Q: The target is a bacterial TrpR-like protein: MVKIGKKEKNGELYKAILQLKDEQECYDFFQDLCTVSELRSMEQRFEVASLLDDGMIYNDILERTGASSATISRVNRSLSYGTGAYEKLFRRIKRKQDDEPV

The starting nanobody, numbered sequentially along its chain, is: QVQLQESGGGLVQPGGSLRLSCAASGFTLSRYTLYWVRQAPEKGLEWVSTITRLFGRIYYKDSVKGRFTVSRDNAKNTLYLQMNSLKPEDAAQYYCATERRVRGQVSRYRGQGTQVTVSS

A: Nothing here comes from an assay; every structure and every effect on binding is a model's prediction.

Q: Is binding diminished in the mutant with p.Arg53Asn and p.Phe55His, both in CDR2?

A: Yes, it is predicted to be diminished. In the parent, binder Arg53 forms a salt bridge with target Asp98 and hydrogen bonds to Gln97 and the Lys94 backbone, while binder Phe55 rests against target Phe46 and Ser50. The mutant cannot be placed reliably; the lost charge, the more polar ring or both may be responsible.

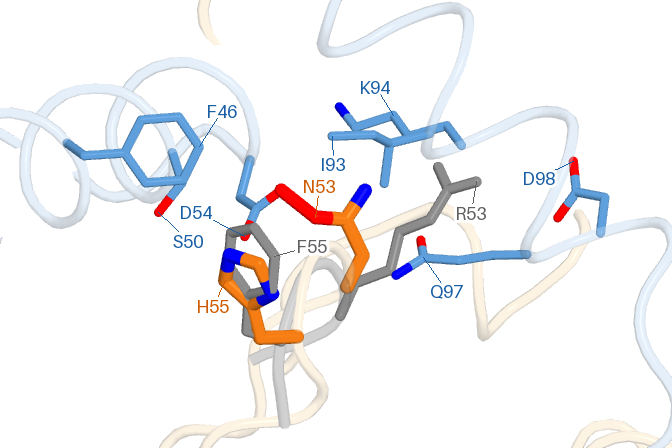
Mutations p.Arg53Asn and p.Phe55His, with old side chains gray, new ones orange, and target residues including Phe46 and Asp98 blue. Throughout, dashed lines are the polar contacts of just the one model drawn; the text goes by what most predictions agree on, which may be fewer bonds.

Q: Would p.Arg101Lys, in CDR3, make the binder better?

A: Probably not; predicted binding looks unchanged, so the parent stays. Binder Arg101 only grazes target Leu52, Asp53 and Gly55, and lysine finds no lasting contact, so there seems little to lose in this pose.

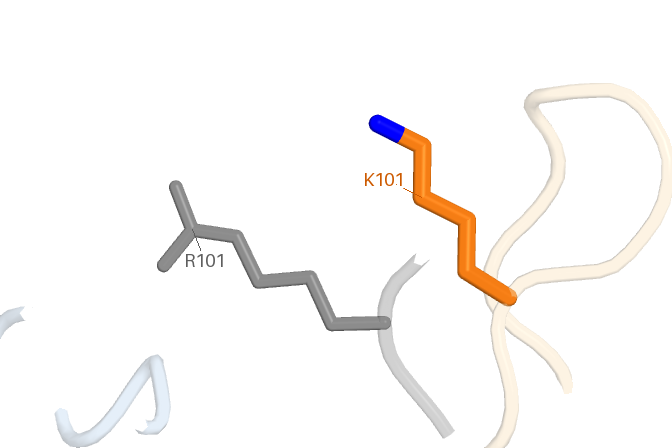
Mutation p.Arg101Lys, with the parent overlaid on the new pose and no target residue near enough to draw.

Q: Are p.Thr33Glu and p.Tyr35Phe, in CDR1, expected to increase affinity?

A: No; a decrease is expected. Binder Thr33 lightly touches target Asp54, and binder Tyr35 brushes target Arg64. The mutant's pose is uncertain. Glutamate may be repelled by the nearby aspartate, but the missing tyrosine hydroxyl could also matter.

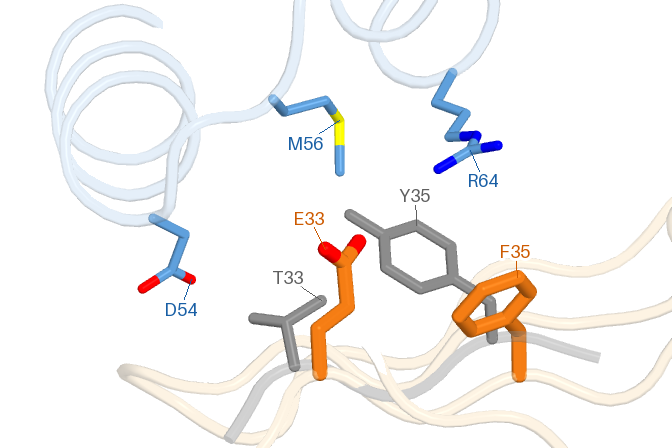
Mutations p.Thr33Glu and p.Tyr35Phe with target Asp54, Met56 and Arg64.

Q: Which direction does affinity move with p.Leu54Ile, in CDR2?

A: Downward, by prediction. Binder Leu54 nestles against target Ser50, Phe90 and Ile93, and its backbone hydrogen bonds to target Gln97. Isoleucine branches closer to the backbone and may fit this loop poorly, though there is no dependable pose to confirm that.

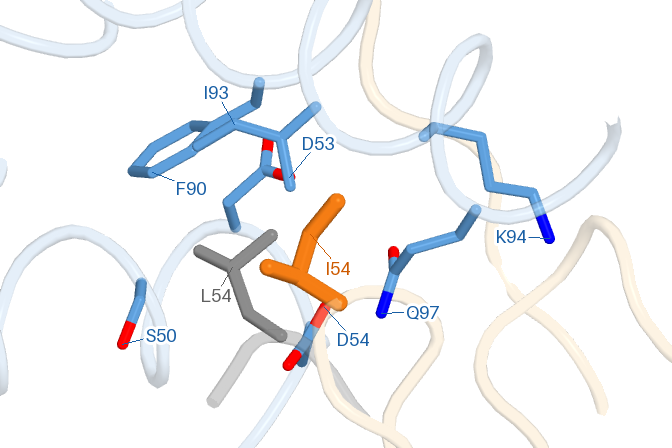
Mutation p.Leu54Ile with target Ser50, Phe90, Ile93 and Gln97.

Q: Is binding diminished when p.Leu54Ile comes with p.Phe55Trp?

A: Yes, modelled binding is diminished. The larger ring replaces binder Phe55, which lies against target Phe46 and Ser50, and no clear binding mode emerges. Isoleucine alone is already unfavorable, so this shows only that tryptophan fails to rescue it.

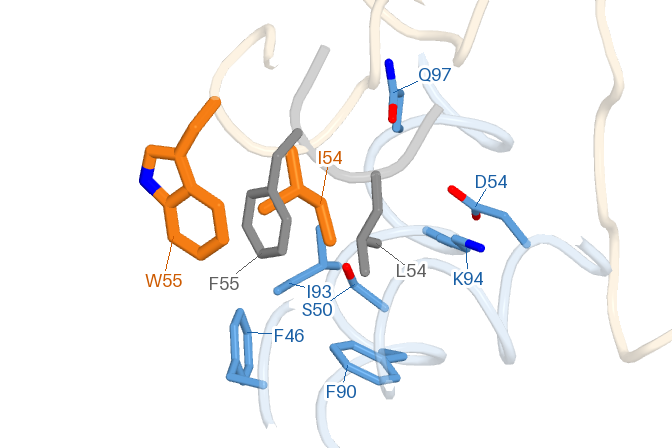
Mutations p.Leu54Ile and p.Phe55Trp with target Phe46, Ser50, Phe90 and Ile93.

Q: Would p.Thr50Glu with p.Arg57His, both in CDR2, make the binder better?

A: Probably not; it looks worse in the prediction. Binder Thr50 hydrogen bonds to target Arg64, and binder Arg57 forms a salt bridge with target Glu47. A short, mostly neutral histidine is unlikely to keep that bridge, but the pose is unresolved and the glutamate's share is unknown.

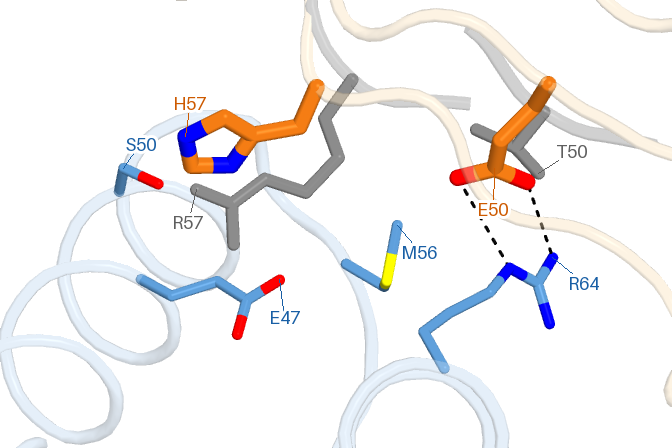
Mutations p.Thr50Glu and p.Arg57His with target Glu47 and Arg64.

Q: Are p.Thr28Tyr in CDR1 and p.Thr52Asn in CDR2 expected to increase affinity?

A: No; a decrease is expected. Binder Thr28 leans on target Val102, while binder Thr52 skims target Leu51 and Asp54. Both replacements change the shape presented to the target, but without a trustworthy pose the contacts do not explain the loss.

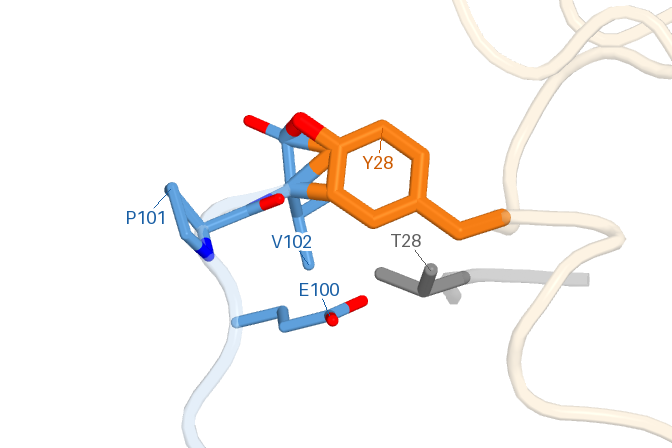
Mutation p.Thr28Tyr with target Glu100, Pro101 and Val102.

Q: Which way does affinity move with p.Arg57Asn alone?

A: Downward, according to the model. Binder Arg57 lies along target Glu47 and pairs with its charge, whereas asparagine is short and neutral. The mutant's placement is unsure, but this single mutation suggests that the salt bridge matters, in keeping with the histidine mutant.

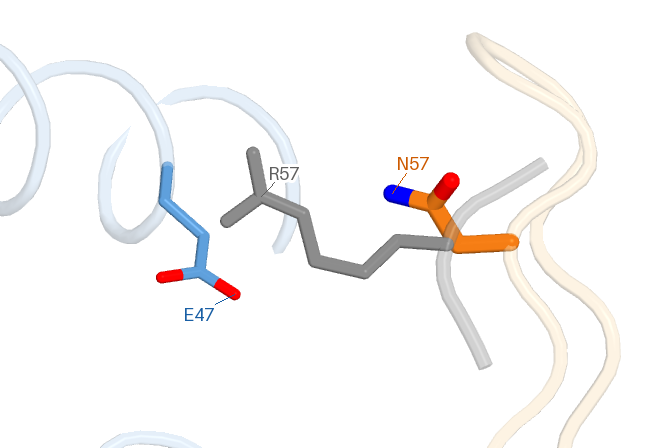
Mutation p.Arg57Asn with target Glu47.

Q: Is binding diminished in the p.Leu54Ser mutant?

A: No; it is predicted to be enhanced, and this mutant becomes the parent. Binder Ser54 gives up leucine's contacts, including those with target Phe90 and Ile93, and hydrogen bonds to target Asp54 through both backbone and hydroxyl. Those bonds to a carboxylate apparently outweigh the lost packing and the loss of binder Thr50's bond to target Arg64.

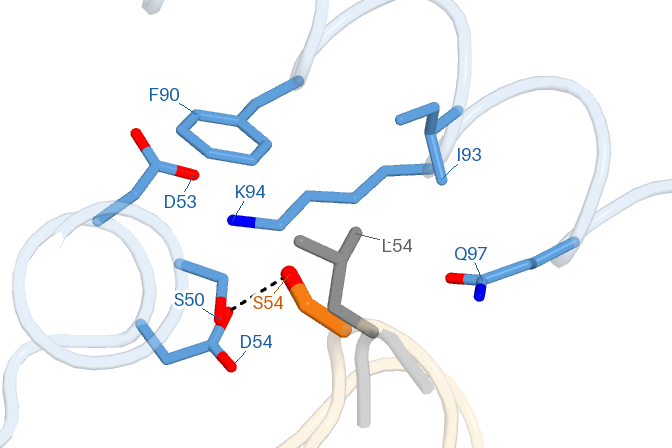
Mutation p.Leu54Ser with target Asp54, Phe90 and Ile93.

Q: Would p.Ser54Tyr with p.Arg101Lys make this parent better?

A: Probably not; predicted binding looks far worse, with no convincing pose. Bulky tyrosine is unlikely to reproduce serine's bonds to target Asp54. Lysine cannot be assumed harmless this time, because in this parent binder Arg101 sits against target Gly55 and bonds to its backbone.

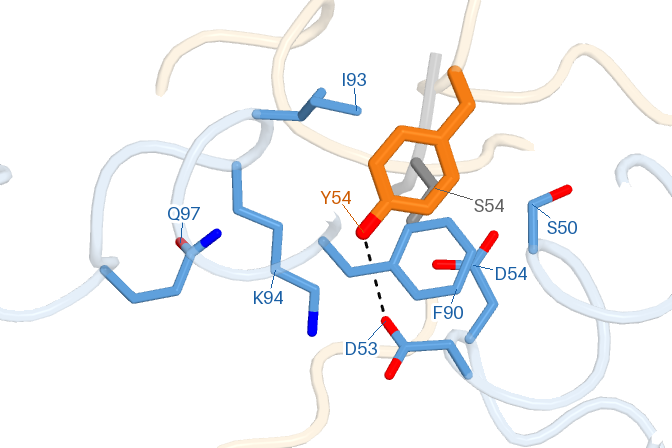
Mutation p.Ser54Tyr with target Asp54, Phe90 and Ile93.

Q: Are p.Tyr59Trp in CDR2 and p.Glu99Ser in CDR3 expected to increase affinity?

A: Yes, an increase is expected, and both are carried forward. Binder Trp59 keeps tyrosine's packing against target Leu51 and Arg64 but loses its hydrogen bond to Glu47. Binder Ser99 bonds to the target Gly55 backbone, where glutamate had no stable partner. The pose also shifts: binder Thr33, Arg53 and Arg101 gain contacts with target Asp54, Gln97 and Asp53 respectively, while binder Arg57 stops packing against target Glu47. The broader ring, the small uncharged serine or both may help.

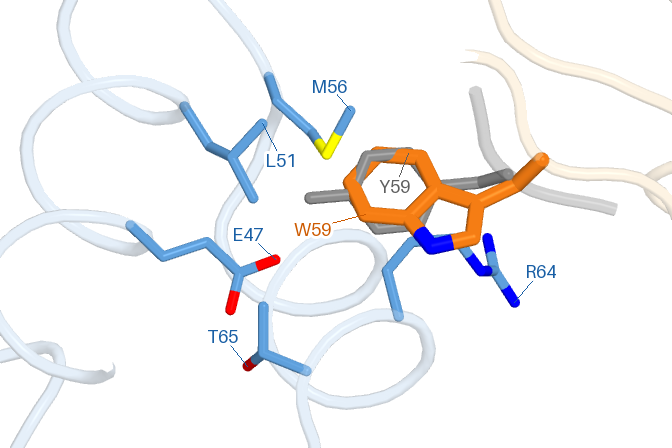
Mutation p.Tyr59Trp with target Glu47, Leu51 and Arg64.

Q: Which direction does affinity move with p.Tyr35Phe and p.Arg101Tyr?

A: Sharply downward in the prediction, and the pose becomes unreliable. Binder Arg101 now lies against target Asp53 and hydrogen bonds to Ser80, which a rigid, neutral ring may not manage. Binder Tyr35 only brushes target Gly55, Met56 and Asp60, yet both mutants lacking its hydroxyl fare poorly, so it may contribute.

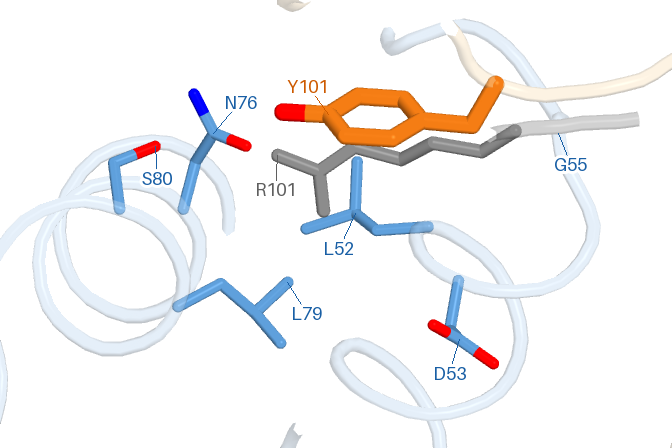
Mutation p.Arg101Tyr with target Asp53, Asn76, Leu79 and Ser80.

Q: Is binding diminished with p.Thr50Asp and p.Ser54Leu?

A: No; computed binding is enhanced, and this becomes the parent. Binder Thr50 had only slight contact with target Met56, whereas aspartate forms a salt bridge with target Arg64. Binder Leu54 loses serine's hydroxyl bond but settles against target Phe90, Ile93 and Lys94, with backbone bonds to Asp54 and Gln97. Binder Arg53 also trades its bond to target Gln97 for a salt bridge with target Asp53. Since serine beat leucine earlier, the gain may come from the aspartate, or leucine may suit the shifted pose.

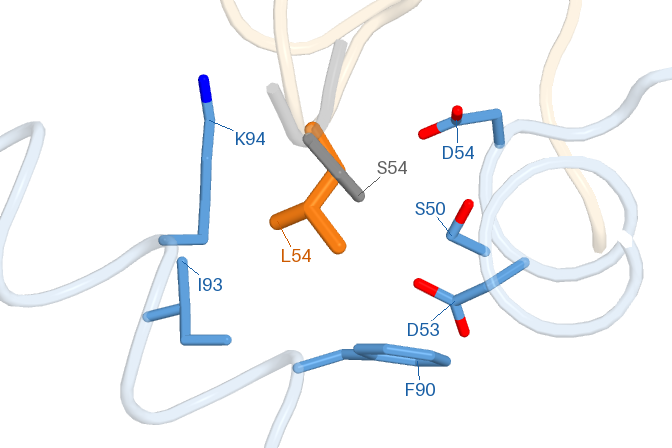
Mutation p.Ser54Leu with target Asp54, Phe90, Ile93 and Lys94.

Q: Would p.Thr33His with p.Asp50Val make the binder better?

A: Probably not; it looks far worse in the model. Binder Val50 loses the salt bridge to target Arg64 and finds no substitute. Binder His33 touches and hydrogen bonds to target Asp54, replacing threonine's bond to that residue's backbone, and nearby CDR2 contacts rearrange. The lost charge pair is a plausible cause, though crowding by histidine could add to it.

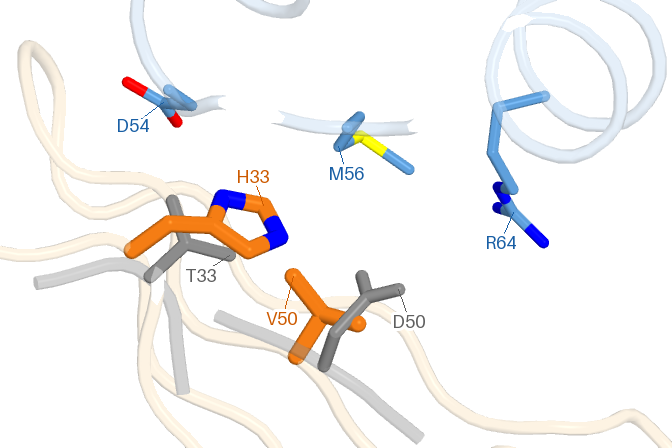
Mutations p.Thr33His and p.Asp50Val with target Asp54, Met56 and Arg64.

Q: Is p.Arg101Ser expected to increase affinity?

A: No; a decrease is expected. Binder Arg101 here stretches across target Asp53 and Leu79 and hydrogen bonds to Asn76 and Ser80. Serine keeps only the contact with target Asp53, presumably being too short to reach the rest.

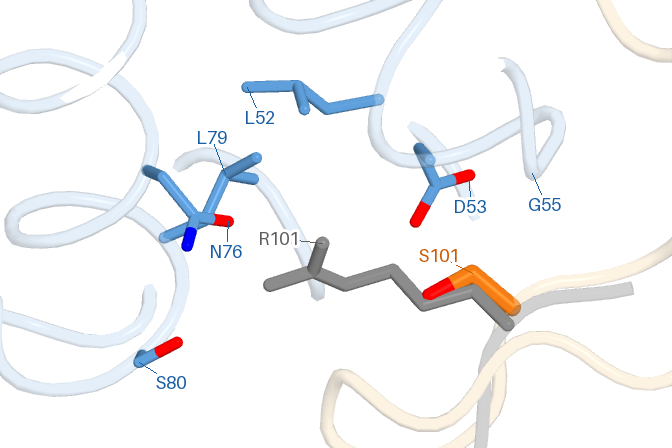
Mutation p.Arg101Ser with target Asp53, Asn76, Leu79 and Ser80.

Q: Which way does affinity move with p.Arg53Ile in CDR2 and p.Val106Ile in CDR3?

A: Downward, as modelled. Binder Ile53 still touches target Asp54 but cannot form arginine's salt bridges with target Asp53 and Asp54. Binder Ile106 keeps valine's contact with target Gly55 but loses Ile57. Removing a positive charge beside this acidic patch probably hurts, although neither mutation is isolated.

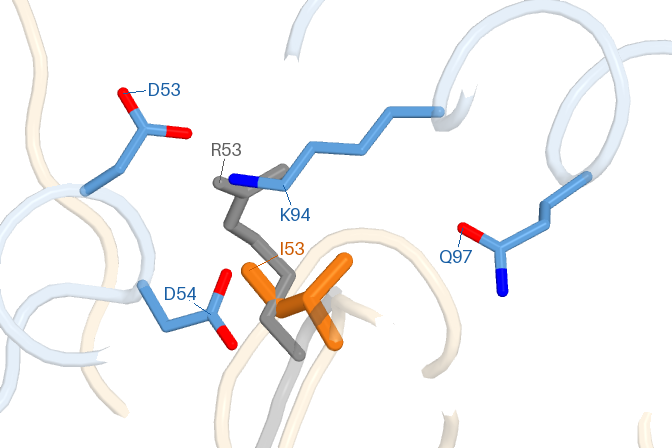
Mutation p.Arg53Ile with target Asp53, Asp54, Lys94 and Gln97.

Q: Which design ranks best overall?

A: The one carrying p.Thr50Asp, p.Tyr59Trp and p.Glu99Ser, with binder position 54 back at leucine. Its predicted binding is far better than the start's, and its interface is modelled with moderate confidence. Its sequence is: QVQLQESGGGLVQPGGSLRLSCAASGFTLSRYTLYWVRQAPEKGLEWVSDITRLFGRIWYKDSVKGRFTVSRDNAKNTLYLQMNSLKPEDAAQYYCATSRRVRGQVSRYRGQGTQVTVSS

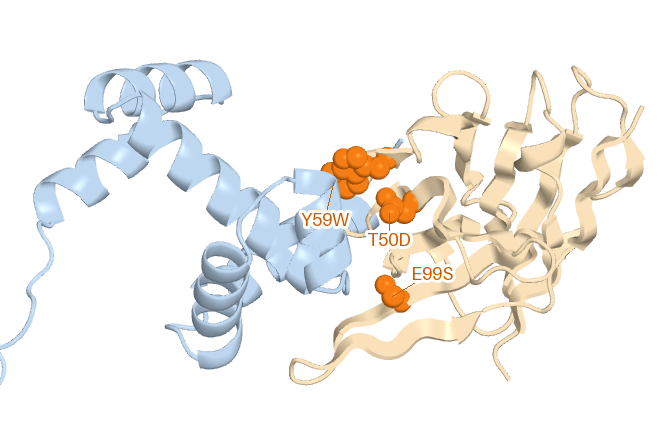
The whole final complex, with the target pale blue, the binder pale orange and side chains that differ from the start as orange spheres.

Q: What does this target want from a binder?

A: The predictions favor matched charges, mostly in CDR2. Binder Asp50 pairs with target Arg64, binder Arg53 with target Asp53 and Asp54, and binder Arg57 with target Glu47. In CDR3, the long Arg101 reaches target Asn76 and Ser80, and binder Arg108, never varied, pairs with target Asp60.

They also favor hydrophobic side chains against the helices: binder Leu54 on target Phe90 and Ile93, binder Phe55 on target Phe46, and binder Trp59 on target Leu51 and Arg64. Serine can also serve at binder position 54, depending on context, and small hydroxyl residues at binder positions 33 and 99 suit the target backbone at Asp54 and Gly55.

The clearest things to avoid in the binder are isoleucine at 54 and short, neutral replacements for Arg57 or Arg101. Tyrosine at 54 or 101, larger residues at 33, phenylalanine at 35, and loss of charge at 50 or 53 also look unfavorable, though those predictions rest on paired mutations.